Q: The target is a rhodanese domain-containing protein from Gordonia.

Target sequence: MTLAFSAPVTTSYTAVPLSLQVGQYRSALADGAVAVDLRDARTRIAEGPLMGAIALDVAEALDLLAPDSSNRLRGATVDARWVLISDDGYDAEMLAWHLQARGVQGARFVVGGHAALRSAHINGTVGDDLLDMFDAH

Starting minibinder: SLKKIKKKLLKALKKLIKYFKKQNDKSNVKIIKKIKKEVKSGDPKNAEFYIEPIDEIEVLVGNDDKGAKALFNEFLEEVKNS

Structure prediction before any mutation:
Amino acid sequence: MTLAFSAPVTTSYTAVPLSLQVGQYRSALADGAVAVDLRDARTRIAEGPLMGAIALDVAEALDLLAPDSSNRLRGATVDARWVLISDDGYDAEMLAWHLQARGVQGARFVVGGHAALRSAHINGTVGDDLLDMFDAH
Amino acid sequence: SLKKIKKKLLKALKKLIKYFKKQNDKSNVKIIKKIKKEVKSGDPKNAEFYIEPIDEIEVLVGNDDKGAKALFNEFLEEVKNS
């Protein structure tokens, strides 16, 4: 999907950051932000899942997350905090820009995307309860 | 076995779809149907096809929707007891 938009650099004086550095990822989720994995299923299988995220297709993500959309998620309000992850950050940056333009000041993209999270060993771990479920069966 | 987990997970996904349809929650129905398709087509010998969907469902359901949470917990108990 190609998102139609202008340049990603914001000129808004609201001083709302568009980006989220890899080192801020875990604290953002601990504060209640919801991670959204925009990588397609083939990529998630090949490169490993991102634990603690909801997977949305890039082509449908704006329709599901935009507060003015009739198809939006129940929690996709203007107050929502989204942490958007794509392969290298490009698609996630464009989506964050579109969401902020629609008033979602809490929409941020991870700089460098999943590649950067993986390099920093921030892919999430399978919780002990989930591991026990599979080990016991 | 992974086969038993797959079967119980598909059953839970059907219940969640029915639950969200009754609530007219079109977006959650769409996402759960996508998850179900991925689980159904998953390699029965690769746990990652089932670990990720379970984690994703937990995130999607959250703690605020008690009905959906109850259905997710029912699944967890069925797996634990099988």

A: All structures and outcomes here come from computer prediction, not measurement, and real binding may differ.

Q: With Asp25Glu and Glu56Asp, how does the binder compare with the starting design?

A: It is predicted to bind far worse, so the start remains the working design. The binder's Asp25 forms a salt bridge with target Arg74, while Glu56, in its third helix, lies against target Ile54 and Ala55 and hydrogen-bonds to the Ala55 backbone. The variant cannot be placed reliably on the target. Both edits preserve charge, which suggests that reach matters at one or both sites.

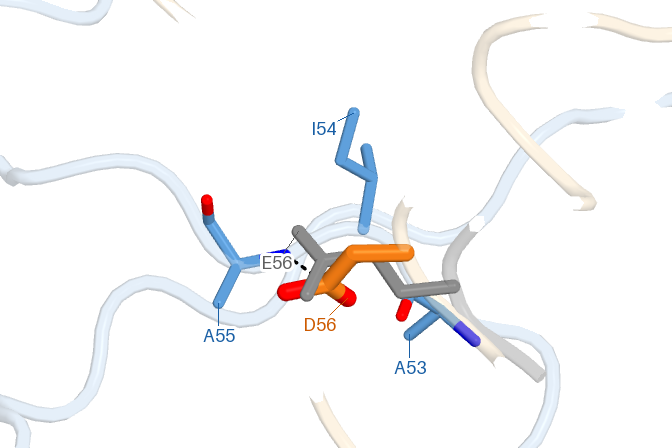
Glu56Asp beside target Ala53, Ile54 and Ala55, with the old side chain gray, the new one orange and target residues blue. These views use one predicted model apiece and draw its polar contacts as dashes; the text goes by what most predictions agree on, which may be fewer bonds.

Q: Should Ala47Lys go into affinity maturation?

A: Yes, it is predicted to boost binding, and it joins the working design. Position 47, in the binder's third helix, touches target Phe134 before and after. Lysine's long hydrocarbon stem may cover that ring better, and its charge may suit nearby target Asp135, though the contacts alone do not explain the gain.

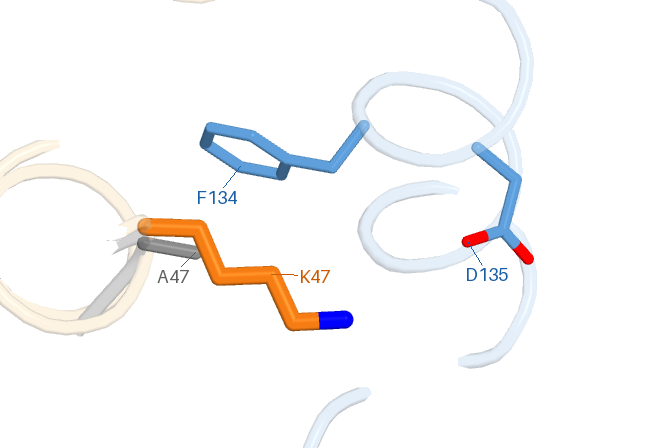
Ala47Lys with target Phe134 and Asp135.

Q: Can the Glu52Gln variant out-bind the working design?

A: No, it falls short in the prediction and is set aside. The binder's Glu52, also in the third helix, forms a salt bridge with target Arg44 but sits near the like charge of target Asp37. Glutamine removes both the attraction and the repulsion, keeping only the contact with target Pro49. Binder Ile31 also loses target Leu56. In this setting, the lost bridge may cost more than the relief is worth.

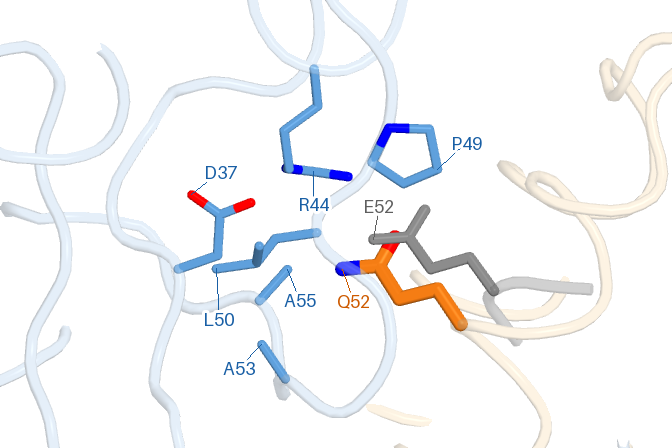
Glu52Gln among target Asp37, Arg44 and Pro49.

Q: Does Lys34Gly weaken or strengthen binding?

A: It weakens predicted binding sharply and is dropped. Lys34, in the binder's second helix, hydrogen-bonds to the backbone of target Ala55, although it sits near the positive target Arg44. With glycine, no dependable binding arrangement emerges. Losing that bond and loosening the helix could both contribute.

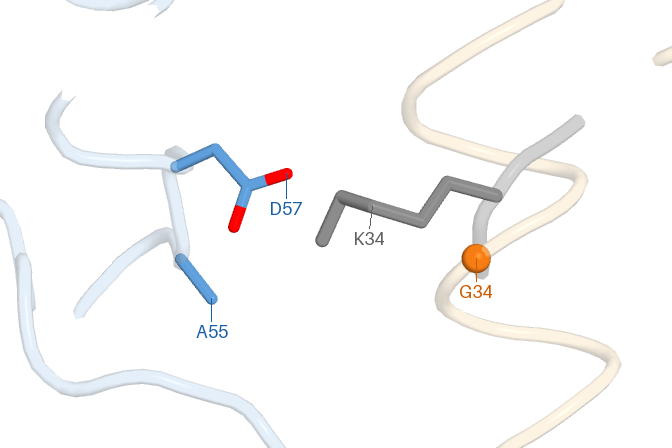
Lys34Gly near target Ala55 and Asp57.

Q: Take Glu56Gln with Val59Ile: does binding drop?

A: No, predicted binding climbs, and both edits enter the working design. The binder's Gln56 keeps glutamate's contacts with target Ile54 and Ala55, including the backbone hydrogen bond, so a charge seems unnecessary there. The larger Ile59, along the same helix, adds target Ala53 to valine's contacts with Gly52 and Ile54. Binder Ile31 also gains target Leu64, while binder Lys30 loses its bridge to target Glu60. Neither edit can be credited alone.

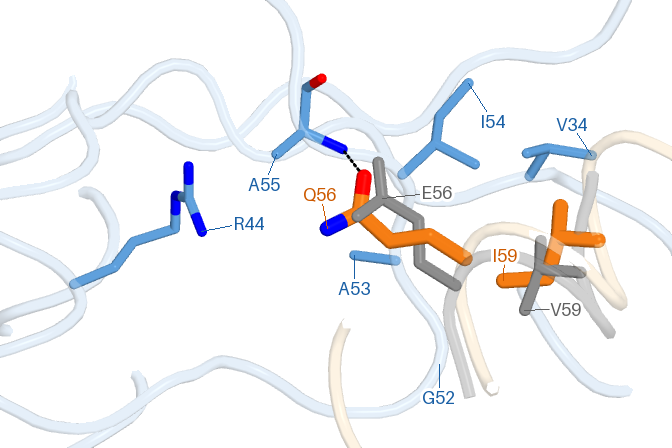
Glu56Gln and Val59Ile along target Gly52, Ala53, Ile54 and Ala55.

Q: How does the binder compare after Ser27Leu and Ile59Thr?

A: It is expected to bind much worse, and neither edit is kept. Ser27, in the binder's second helix, hydrogen-bonds to the backbone of target Arg72 and touches Leu73. The variant has no trustworthy placement, so the cause is uncertain. Leucine may crowd that target loop, and threonine offers less nonpolar surface to target Gly52, Ala53 and Ile54.

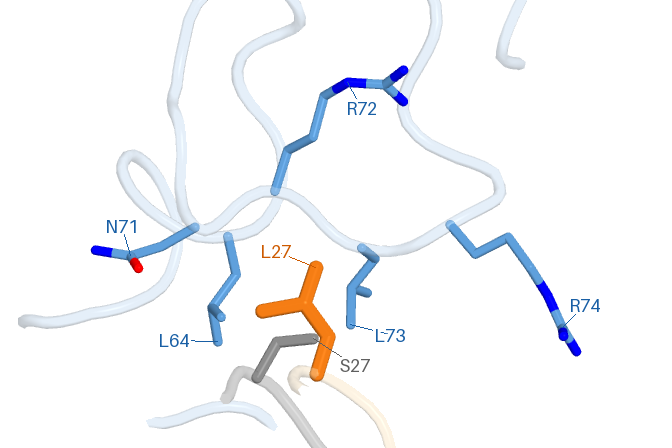
Ser27Leu beside target Leu64, Asn71, Arg72, Leu73 and Arg74.

Q: Are Phe20Tyr and Ser82Tyr worth carrying forward?

A: No, together they seem to undermine predicted binding. Phe20, in the binder's first helix, only grazes target Arg74, and tyrosine makes no consistent contact. At the binder's C-terminus, Ser82 hydrogen-bonds to target His137, whereas Tyr82 does so through the backbone. Binder Leu60 also loses target Ile54. The added bulk appears to buy nothing, though either edit could be responsible.

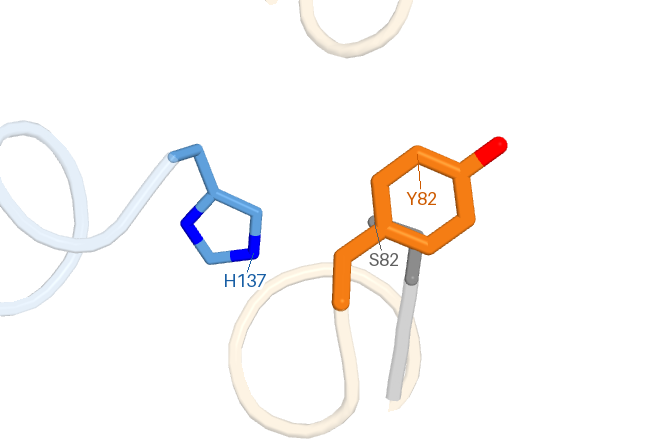
Ser82Tyr next to target His137.

Q: Can a variant with Asp25Val and Asp65Gln beat the working design?

A: No, it is predicted to fall far short and is discarded. Both aspartates sit in binder loops and form salt bridges with target Arg74. Neither replacement is charged, and the variant finds no convincing position on the target. Negative charge around that arginine probably helps anchor the binder, though the share of each aspartate is unknown.

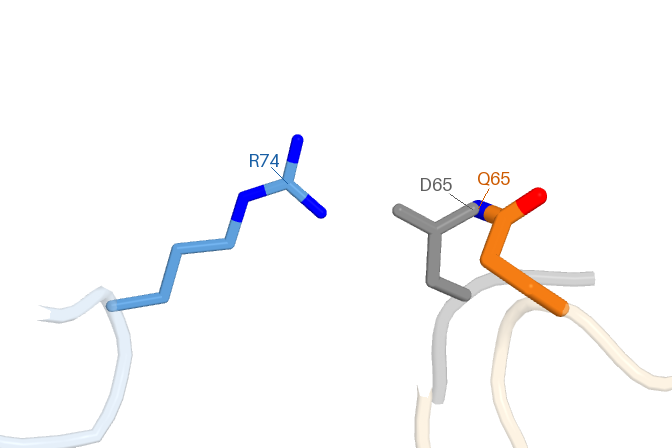
Asp65Gln near target Arg74, with the variant laid onto the earlier design's pose.

Q: What does Ser27Gly do to binding strength?

A: It strengthens predicted binding and becomes part of the working design. The binder gives up serine's hydrogen bond to target Arg72, and glycine only brushes target Leu64, Asn71, Arg72 and Leu73. Binder Lys30 gains a salt bridge with target Asp63. Removing the side chain may let the helix settle more comfortably, which would also fit the poor showing of the variant containing Leu27.

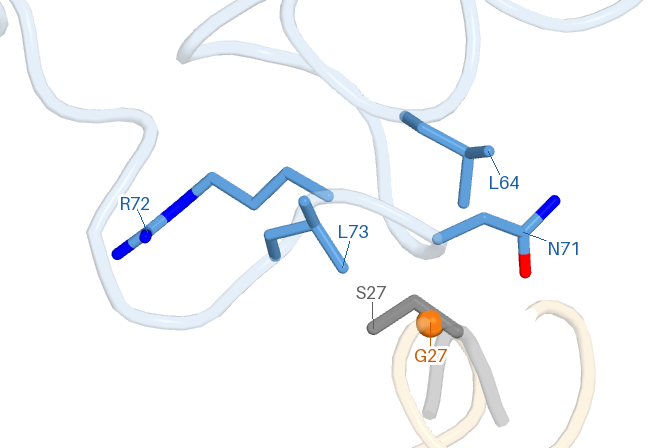
Ser27Gly facing target Leu64, Asn71, Arg72 and Leu73.

Q: Does binding fall with Glu52Gln and Gln56Asn together?

A: No, it rises in the prediction, and the working design takes both. The binder's Gln52 trades the salt bridge with target Arg44 for hydrogen bonds to target Asp37 and the Leu50 backbone. The shorter Asn56 bonds to the backbone of target Ala53 as well as Ala55. Binder Lys47 loses a bridge to target Asp135, apparently an affordable loss. Glu52Gln alone fared worse on an earlier design, so its value may depend on Asn56 or on the other edits adopted since.

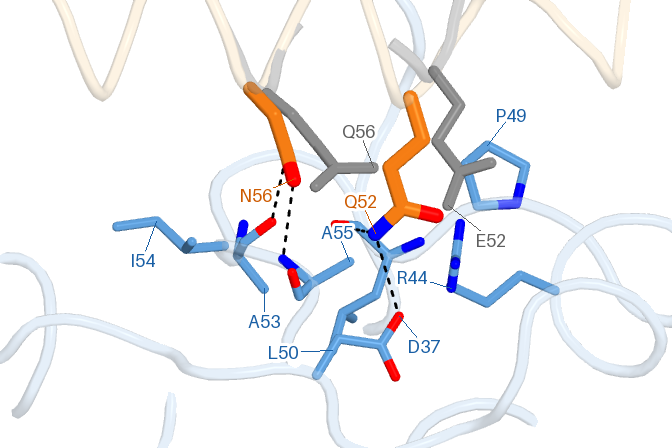
Glu52Gln and Gln56Asn with target Asp37, Arg44, Leu50, Ala53 and Ala55.

Q: Following Val29Ala and Phe49His, how does the binder compare?

A: It is predicted to bind comparably, so the working design stands. Position 29, in the binder's second helix, has no lasting target contact with either residue. In the third helix, His49 rests against target Ile45 as phenylalanine does, suggesting that either ring serves.

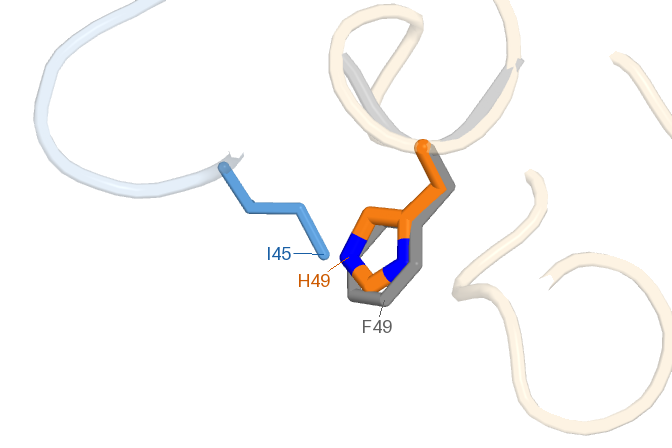
Phe49His against target Ile45.

Q: Should Phe49His on its own go into affinity maturation?

A: It is optional, since predicted binding seems unaffected, and Phe49 stays. The more polar ring still meets target Ile45. Hydrogen bonds appear between binder Gln52 and target Arg44, and between binder Val79 and target His137 through the backbone, but bring no evident benefit.

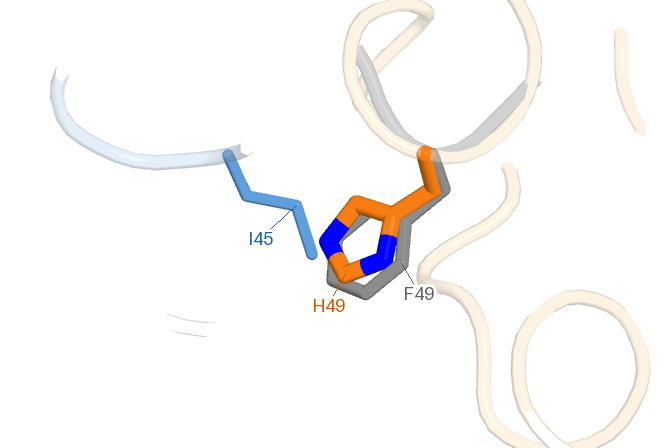
Phe49His alone, with target Ile45.

Q: Can the Asp64Ser variant outdo the working design?

A: No, its predicted binding is weaker, and Asp64 stays. Neither residue at this binder loop position touches the target consistently, so local contacts do not explain the result. Elsewhere, binder Ile31 loses target Leu64 and Leu73, and binder Ile5 loses target Met133, while the Lys47 bridge to target Asp135 returns. The loop may influence how the whole binder sits.

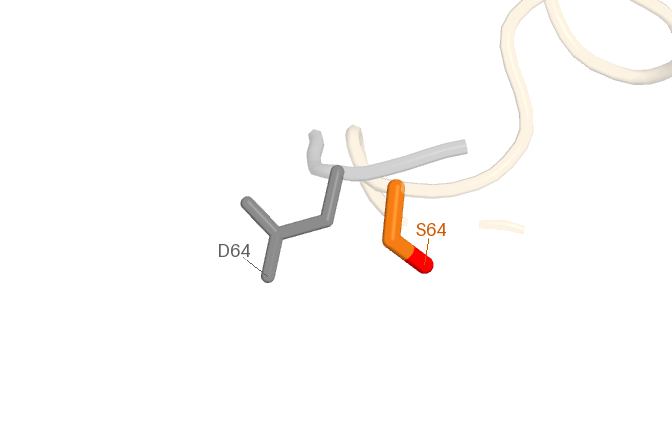
Asp64Ser, with no target residue close enough to be drawn.

Q: Is binding weakened or strengthened by Glu48Ser?

A: Neither; it is steady in the prediction, and the edit is not adopted. Glutamate and serine both touch target Ile45 from the binder's third helix, so length and charge seem to matter little here.

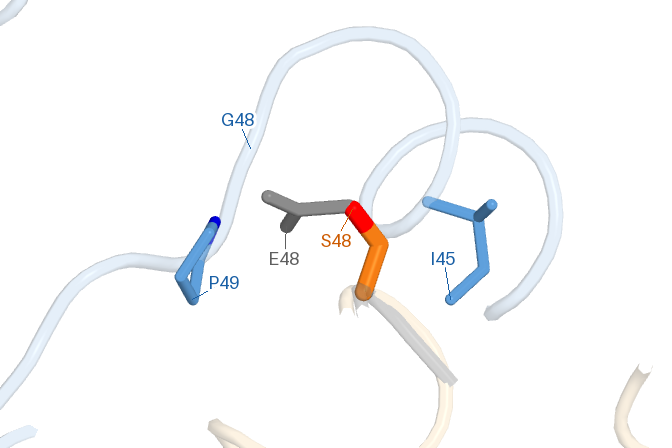
Glu48Ser near target Ile45, Gly48 and Pro49.

Q: Judge the variant with Lys34Arg and Asn56Gln: does binding drop?

A: Yes, it is predicted to drop, so Lys34 and Asn56 remain. The binder's Arg34 touches target Ala55 and bonds to its backbone, which lysine no longer does in the working design, but it still faces the positive target Arg44. Gln56 gives up the hydrogen bond to the target's Ala53 backbone. That loss is a plausible cause, although arginine's part cannot be separated out.

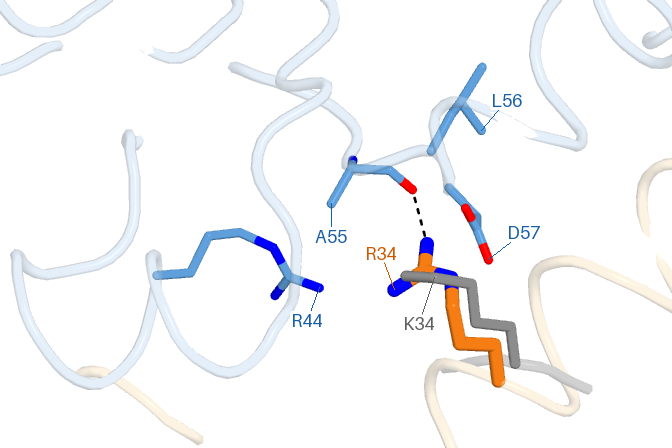
Lys34Arg among target Arg44, Ala55, Leu56 and Asp57.

Q: Where does Leu2Ile leave the binder relative to the working design?

A: It is expected to bind about equally, and Leu2 is retained. Both residues meet target Phe134 from the loop at the binder's N-terminus. They are equal in size and similarly nonpolar, and the difference in branching appears unimportant.

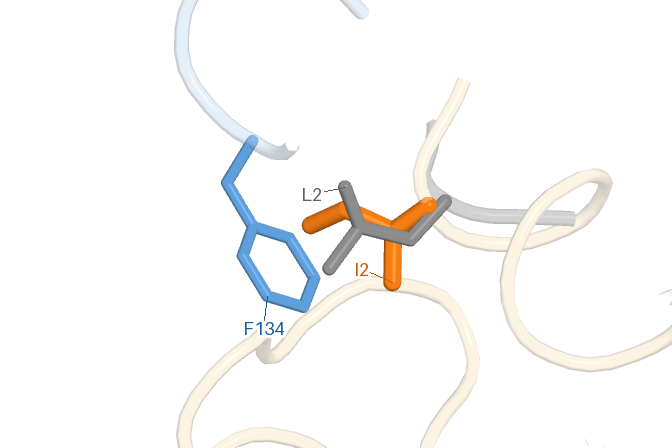
Leu2Ile beside target Phe134.

Q: Does Ile51Ser belong in affinity maturation?

A: No, it is predicted to undermine binding. Ile51, in the binder's third helix, nestles among target Pro49, Met51, Val126 and Phe134. Serine keeps only Phe134, and neighboring binder Gln52 loses its bond to target Asp37 while gaining one to Arg44. A small polar side chain probably leaves this hydrophobic patch underfilled.

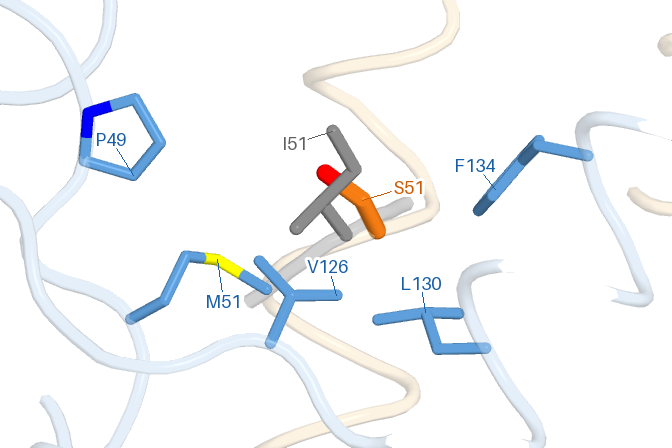
Ile51Ser amid target Pro49, Met51, Val126, Leu130 and Phe134.

Q: Can Lys45Asn with Phe49His out-bind the working design?

A: No, the prediction is a tie, and the working design is unchanged. Binder loop position 45 makes no regular target contact as lysine or asparagine, and His49 again leans on target Ile45. This agrees with the neutral result for Phe49His alone.

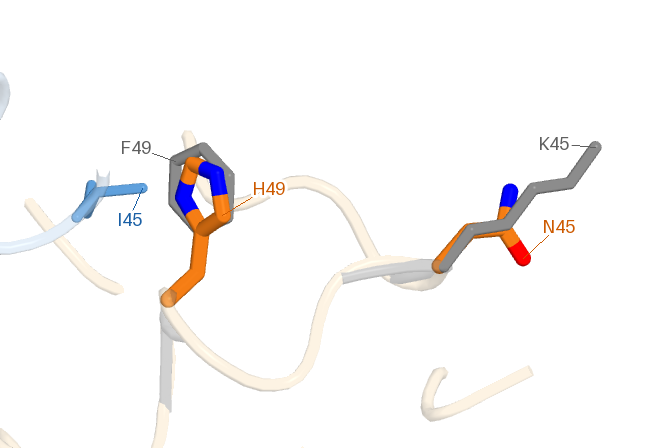
Lys45Asn and Phe49His, with target Ile45.

Q: Which design comes out best overall?

A: The one carrying Ser27Gly, Ala47Lys, Glu52Gln, Glu56Asn and Val59Ile. It is predicted to bind far better than the start, with a confidently modelled interface.

Final sequence: SLKKIKKKLLKALKKLIKYFKKQNDKGNVKIIKKIKKEVKSGDPKNKEFYIQPIDNIEILVGNDDKGAKALFNEFLEEVKNS

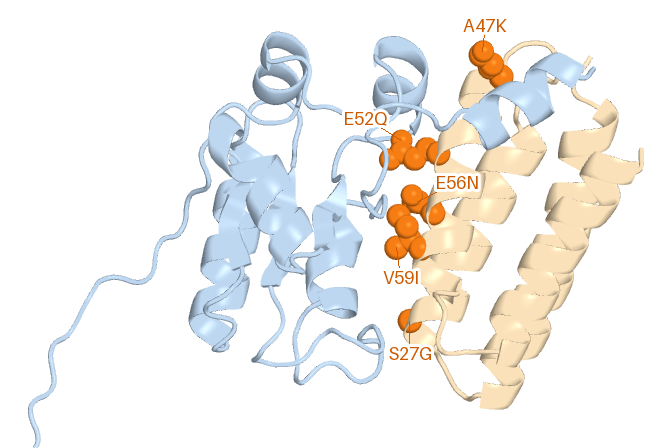
The final complex, with the target pale blue, the binder pale orange and side chains that differ from the start as orange spheres.

Q: What does this target want from a binder?

A: The predictions favor nonpolar cover for target Phe134 and its surroundings, supplied by binder Leu2, Ile5, Lys47, Tyr50, Ile51 and Ile54. Position 51 seems to need hydrophobic bulk, and lysine is preferred to alanine at 47. Along the target stretch from Pro49 to Ala55, they favor neutral amides that hydrogen-bond to the backbone, Gln52 and Asn56 together, with nonpolar Ile59 alongside.

They also favor aspartates at binder positions 25 and 65 for target Arg74, and glycine at 27, near Ile31's contacts with target Leu56, Leu64 and Leu73. Binder positions 2, 29, 45, 48 and 49 tolerate the edits tried.

The predictions argue against glycine at 34, serine at 51 or 64, and Gln52 without its accompanying changes. On the less certain evidence of paired edits, they also discourage bulk at 27, a polar residue at 59 and stripping away the negative charges that meet target Arg74.